Researcher: The target is a bacterial fibronectin type-III domain-containing protein: MAVSFGVFGTDTMDKIGVYSLRIESEIAPNKWIEEFTVYGSSDPDTFYAMDTIQHGGDFYFDGMPGVKYRAVMVAYAKNASGYEYSKEMACTGRYCE

The starting binder is a nanobody: QVQLVESGGGLVQPGGSLRLSCVASGFTFSSYRIVNMGWFRQAPGKEREGLSLIKLDSDGDTSYSDSVKGRFTISRDNAKNTVYLQMNSLKPEDTAVYYCVARELTPGRGDRYWGQGTQVTVSS

Modelled complex:
């Protein structure tokens, strides 16, 4: 499976990307449990970019046949004025918004 | 790469207990990172069923499927990269091959590794 992610800043950012990406599976209708979380700091080449307005990429993981997955992202962006973390953003399948 | 070795399977009577062990090991590559481990099972003619998961980070959060919650307990020995599944109040329906699983993070990937499985048979 692939999770495609994209993070946009308001302007050119010193650092921008994915703070965390939580992969969840649906065990019952609308009942989601965490499978694992990857943190951007542990894989900065995949999850962060420097001196740019945006960063995007793909994260690949093994899922079970017949199981629905979603990704919950927290984005990060830093400029000269400060930094912020996004609210959690859930997606289904291949794209996080 | 990660290798998983299960032990502790066998024959047990209904209502009995059994403790499974799974050791994670690999070839001598210092960059492997395992973020969780857990247990699946597969009964004859059925699909693999996830049973329990334990995080290997500092908070050690656990999760259980409804079918085993309250009867099975997952635990970990961080020093040995070993997880255990304590199975209590066993039922004939728990008869299956039990698989250890681990998830490894590498750049851009979260790969899952499976053990060879250990047979658990619950029978009178």
């Amino acid at each position: 499976m692939a999770v495609s992610f994209g993070v946009f800043g308001t302007d050119t950012m010193d650092k921008i990307g994915v703070y965390s990406l939580r992969i969840e599976s649906e065990i019952a209708p609308n009942k989601w449990i965490e499978e694992f979380t990857v943190y951007g700091s542990s894989d900065p080449d995949t999850f962060y970019a420097m001196d740019t307005i945006q960063h995007g990429g793909d994260f690949y993981f093994d899922g079970m046949p017949g199981v629905k997955y979603r990704a919950v992202m927290v984005a990060y962006a830093k400029n000269a004025s400060g930094y912020e973390y996004s609210k959690e953003m859930a997606c289904t399948g291949r794209y996080c918004e | 790469q990660v290798q998983l070795v299960e032990s502790g399977g066998g024959l047990v009577q209904p209502g009995g207990s059994l403790r499974l062990s799974c050791v994670a090991s690999g070839f001598t590559f210092s960059s492997y990172r395992i973020v969780n481990m857990g247990w699946f099972r597969q009964a004859p003619g059925k699909e693999r069923e996830g049973l329990s998961l334990i995080k290997l980070d500092s908070d050690g959060d656990t999760s259980y499927s409804d079918s085993v919650k309250g009867r099975f307990t997952i635990s970990r020995d961080n020093a040995k990269n070993t997880v255990y599944l304590q199975m209590n109040s066993l039922k004939p329906e728990d008869t299956a091959v039990y698989y250890c699983v681990a998830r490894e993070l590498t750049p851009g990937r979260g790969d899952r590794y499976w053990g060879q499985g250990t047979q658990v048979t619950v029978s009178s």

How does it sit?

Modeller: The structures and binding effects here are a prediction model's plausible estimates, not measurements. Numbering is sequential along each chain, not by an antibody scheme.

In CDR3, the backbone of G108 and G110 hydrogen-bonds to the target's at Y60 and D62. Binder R103 and R112 form salt bridges with target E35, and binder L105 rests on target F36 and V38. CDR1's N36 bonds to the backbone of target E35, CDR2's K55 pairs with target E34, and framework F40, R48 and W114 gather around target M64.

Researcher: Call the best design so far the parent. Where does the binder mutation D111G land relative to it?

Modeller: Far below it, by prediction, with no reliable pose. Binder D111 sits near target D62, so removing a like charge might seem helpful. The contacts don't explain the loss, though glycine may loosen the loop.

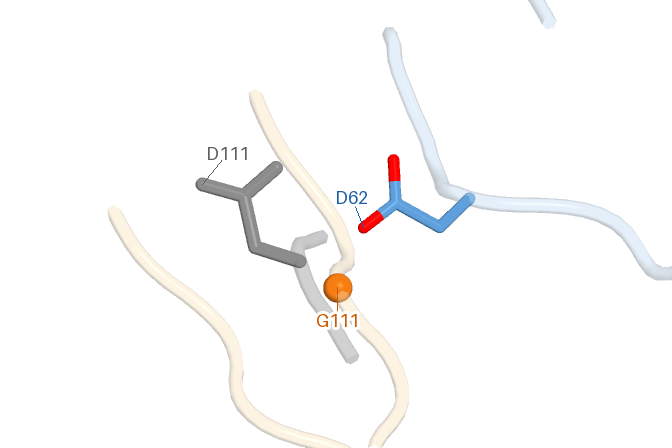
D111G beside target D62, with the old side chain gray, the new one orange and target residues blue. The close-ups each come from a single predicted structure, whose polar contacts are dashed; the discussion ignores those that don't recur across predictions.

Researcher: Describe the binding consequence of V35N/D111T.

Modeller: Decline, predicted to be steep. Binder V35 in CDR1 only grazes target F36 in the parent, and the variant has no dependable placement. Either mutation could be responsible.

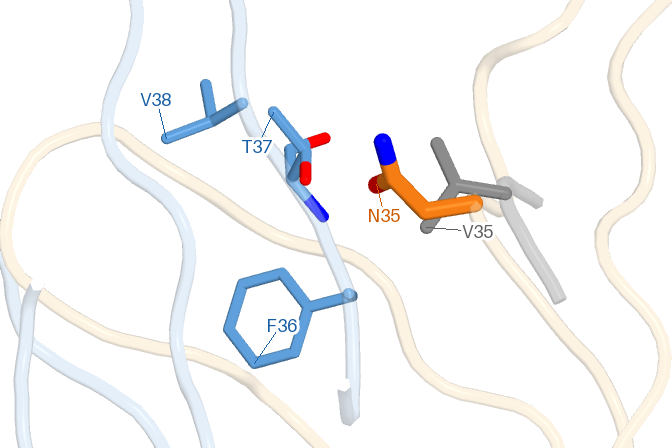
V35N overlaid on the parent's pose, with target F36, T37 and V38.

Researcher: What happens to binding with R109I?

Modeller: It is predicted to fall sharply. Binder R109 lies against target Y60, whereas isoleucine yields no trustworthy pose. A short, branched side chain may cover that ring less well.

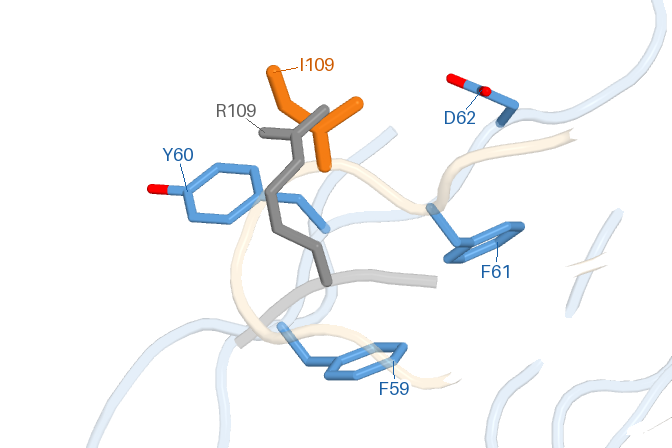
R109I overlaid on the parent's pose, with target F59 through D62.

Researcher: How would you describe the impact of G108F?

Modeller: Strongly negative, the model suggests. Binder G108 bonds through its backbone to target D43, T46 and Y60. The variant finds no convincing fit, perhaps because a ring crowds this close approach.

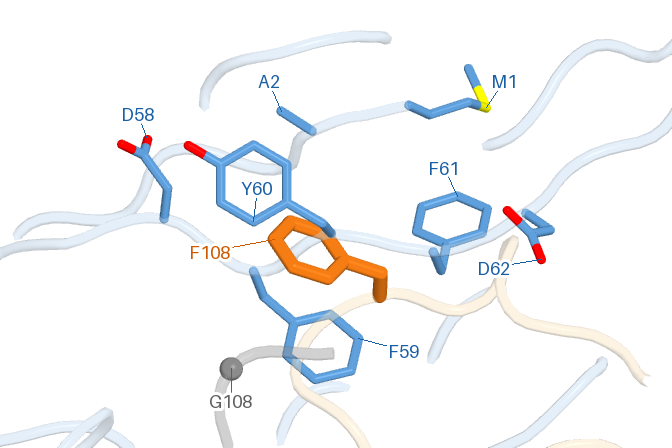
G108F overlaid on the parent's pose, with target residues including D58 through D62.

Researcher: Where does K55P/R103Y land?

Modeller: Far below the parent in the prediction, with its placement uncertain. It gives up the salt bridges to target E34 and E35, and proline may distort CDR2, but this step can't separate those effects.

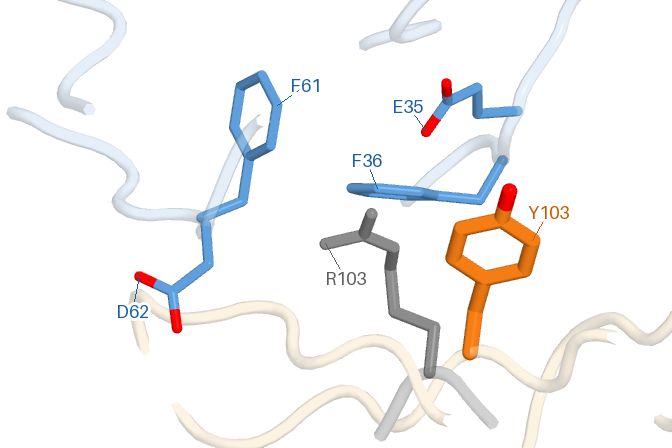
R103Y with target E35, F36, F61 and D62.

Researcher: And V35F/D111K?

Modeller: Decline, and a large computed one. A bigger side chain near target F36 and a positive charge near target D62 sound complementary, yet no reliable pose emerges to show what goes amiss.

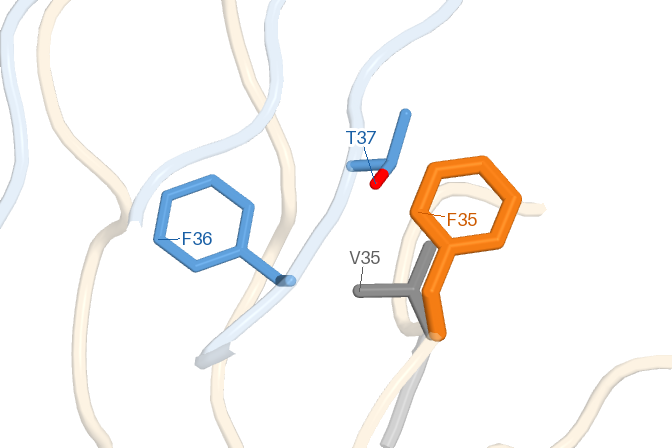
V35F overlaid on the parent's pose, with target F36 and T37.

Researcher: What happens to binding with G108K/G110N?

Modeller: It is expected to drop a long way. Both glycines pair with the target's backbone, and replacing them together leaves no settled pose, possibly by disturbing that pairing.

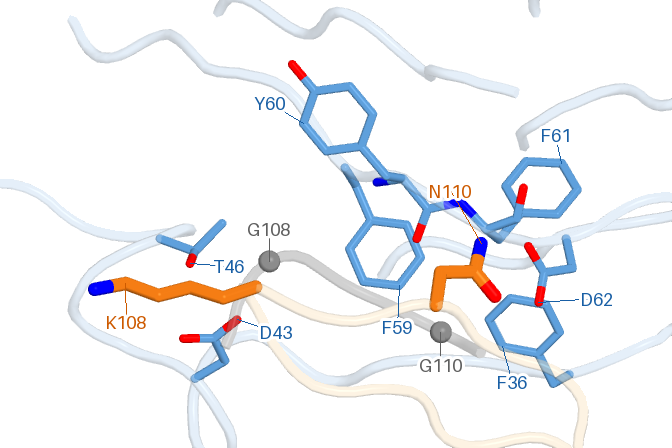
G108K/G110N overlaid on the parent's pose, with target residues including D43, T46, Y60 and D62.

Researcher: What is the impact of G110M?

Modeller: Positive, according to the model, so it becomes the parent. Binder M110 keeps the backbone bond to target Y60, loses the one to D62, and settles against target F36 and F59. A flexible, nonpolar side chain on those rings plausibly outweighs the losses, which include binder R112's salt bridge to target E35. Binder D66 also gains a salt bridge with target K31.

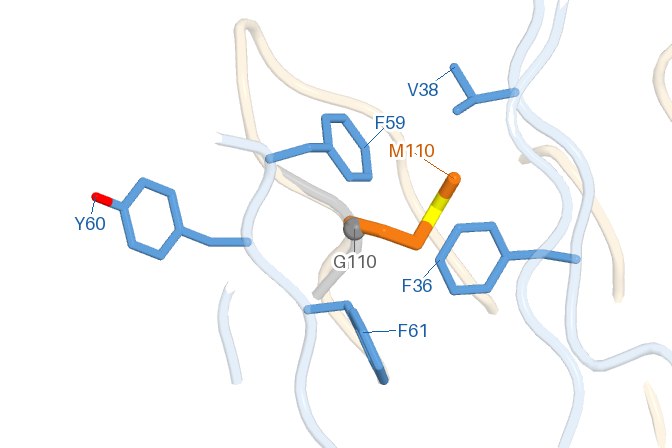
G110M with target F36, V38, F59, Y60 and F61.

Researcher: Where does R103Y land against this parent?

Modeller: Below it, as modelled. Tyrosine still leans on target E35 and F36 but cannot form arginine's salt bridge, and binder N36 loses its bond to target E35's backbone. Binder R112 regains its pairing with that glutamate, apparently without making up the difference.

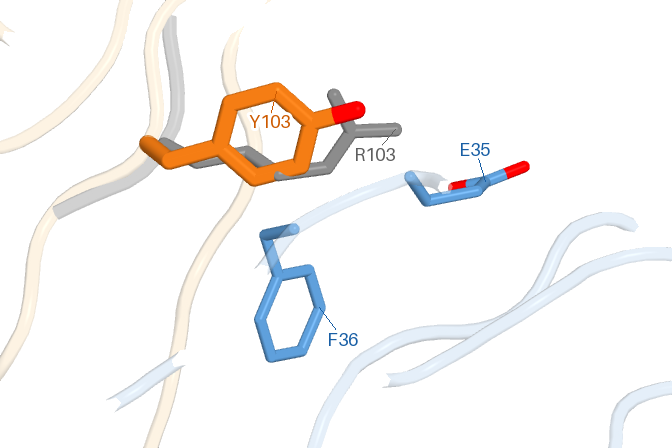
R103Y with target E35 and F36.

Researcher: A verdict on D57I/G108K?

Modeller: Decline, by prediction. Binder position 57 has no stable contact either way. Binder K108 keeps its backbone bonds to target D43 and Y60 but trades the one to T46 for packing, which may be the cost.

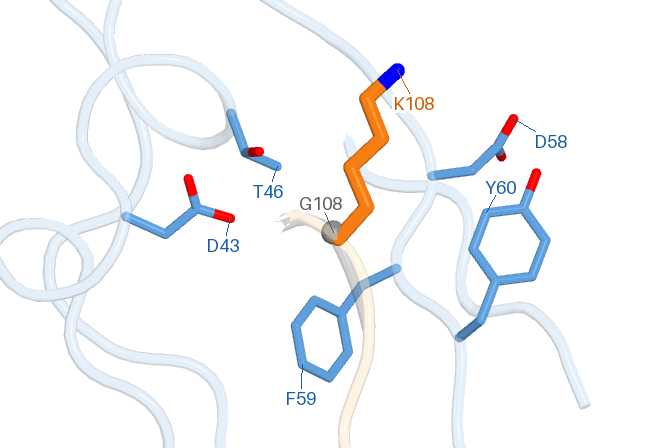
G108K with target D43, T46, D58, F59 and Y60.

Researcher: What happens to binding with D61R/T106R?

Modeller: It is predicted to rise, and both mutations carry forward. Their contacts don't explain why: binder position 61 makes no lasting contact, and 106 still only brushes target D43. Elsewhere, binder R33 gains a hydrogen bond to target S42, while target D62 gains packing from binder R112 and loses a salt bridge with binder R109. Extra positive charge may suit this acidic surface.

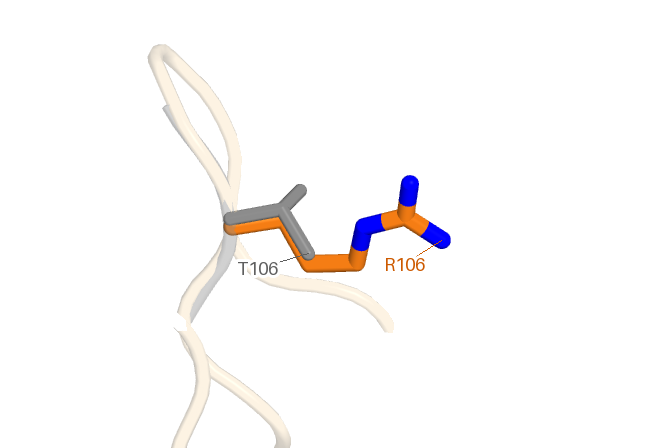
T106R, with no target residue near enough to draw.

Researcher: How would you describe the impact of P107K/G108L?

Modeller: Negative, in the prediction. Binder L108 reaches target F5, T46, F47 and F59 but loses the backbone bonds to D43 and T46, while binder K107 merely skims the surface. The added packing seems not to repay those bonds, or perhaps the loss of proline's stiffness.

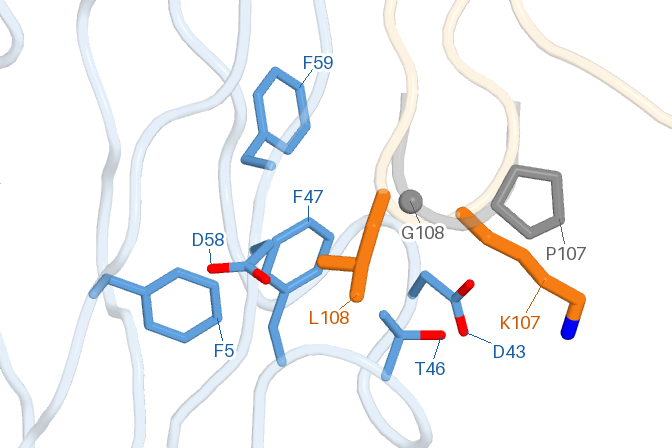
P107K/G108L with target F5, D43, T46, F47, D58 and F59.

Researcher: Where does K55L/R103Y land?

Modeller: Above the parent, as computed, and it takes over. Binder L55 exchanges the salt bridge with target E34 for packing against T37 and Y39. Binder Y103 loses its predecessor's salt bridge but keeps the other contacts with target E35 and F36, and binder N36 shifts to target F36 and the T37 backbone. Since R103Y alone hurts an earlier parent, leucine may supply the gain, but the backgrounds differ and K55L isn't isolated.

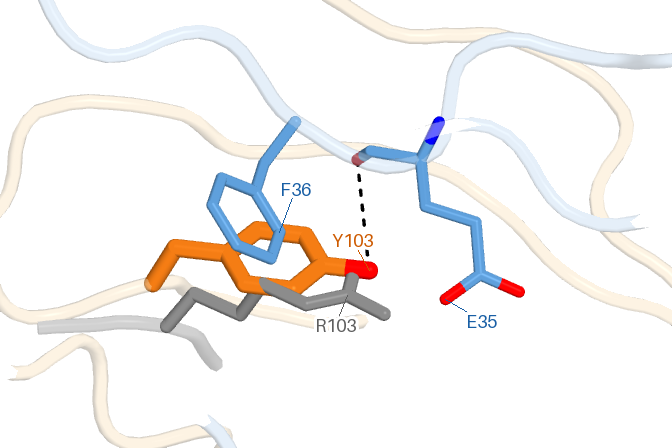
R103Y with target E35 and F36.

Researcher: Sum up G108H/M110V.

Modeller: Decline, the model says. Binder H108 loses the backbone bond to target D43. Binder V110 still meets target F36 and F59, though it may fill the space less fully than methionine. Either could matter.

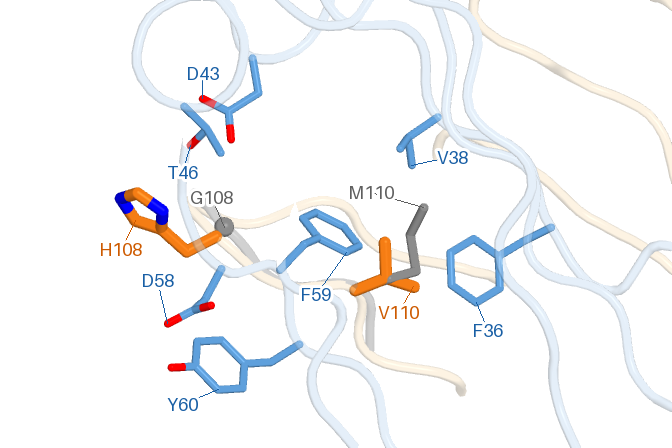
G108H/M110V with target residues including F36, D43, T46 and F59.

Researcher: What happens to binding with N36D/M110W?

Modeller: It is expected to plunge, and no credible pose remains. Aspartate cannot donate a hydrogen bond as binder N36 may to target T37's backbone, and tryptophan may be too large beside target F36 and F59.

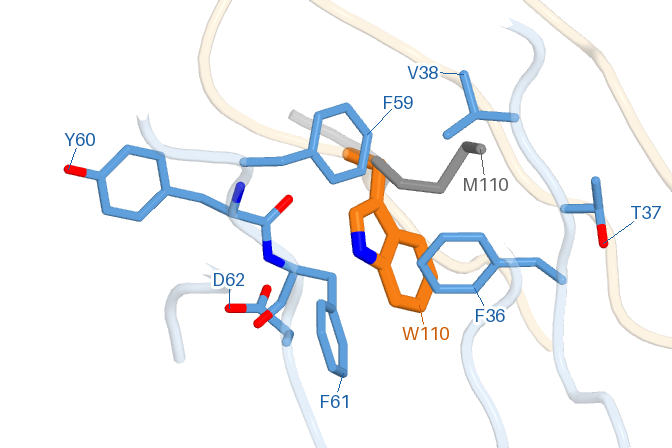
M110W overlaid on the parent's pose, with target residues including F36, V38 and F59.

Researcher: What is the impact of L55Y/R61I?

Modeller: Strongly negative, as predicted. In this parent, binder R61 has a salt bridge with target E34 and a hydrogen bond to T37; isoleucine loses both and just grazes target Y39. Binder Y55 hydrogen-bonds to target E34 and T37 but gives up leucine's packing on Y39. Neutral bonds may be poor substitutes for that charge pair and packing.

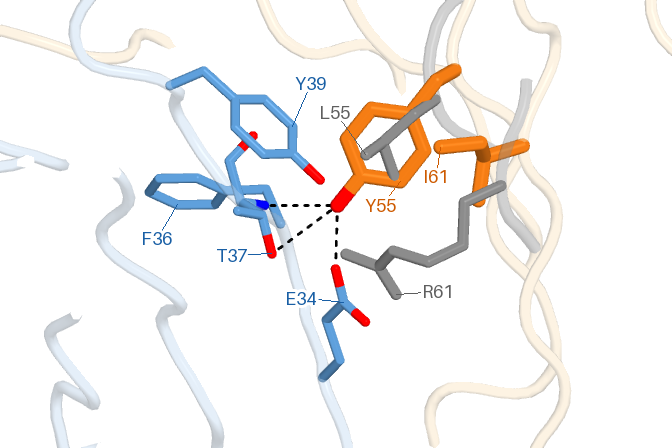
L55Y/R61I with target E34, F36, T37 and Y39.

Researcher: Which design comes out best overall?

Modeller: The one carrying K55L/D61R/R103Y/T106R/G110M, predicted to be far better than the start, with a confidently modelled interface: QVQLVESGGGLVQPGGSLRLSCVASGFTFSSYRIVNMGWFRQAPGKEREGLSLILLDSDGRTSYSDSVKGRFTISRDNAKNTVYLQMNSLKPEDTAVYYCVAYELRPGRMDRYWGQGTQVTVSS

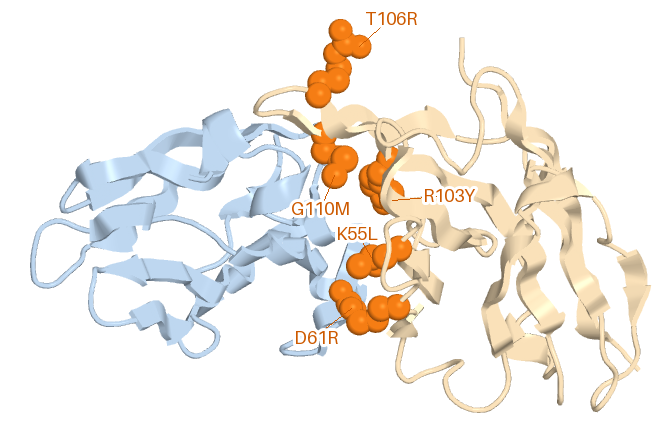
The final complex, with the target pale blue, the binder pale orange and side chains that differ from the start as orange spheres.

Researcher: So what does this target want from a binder?

Modeller: The predictions favor a CDR3 whose backbone pairs with target Y60, with glycine at binder 108 to bond with target D43 and T46, and arginine at 109 over the Y60 ring. The target's nonpolar patch of F36, V38 and F59 suits methionine at binder 110 and leucine at 105, while binder F40 and W114 cover target M64.

Along the target strand from E34 to Y39, they favor binder R61 and R112 against the two glutamates, N36 bonding to the backbone, and L55 together with Y103 for packing.

They argue against replacing binder G108, or D111 despite its neighboring like charge, since every variant doing so falls behind. Proline or tyrosine at binder 55, aspartate at 36, and asparagine, valine or tryptophan at 110 also look unfavorable, though each appears only alongside another mutation.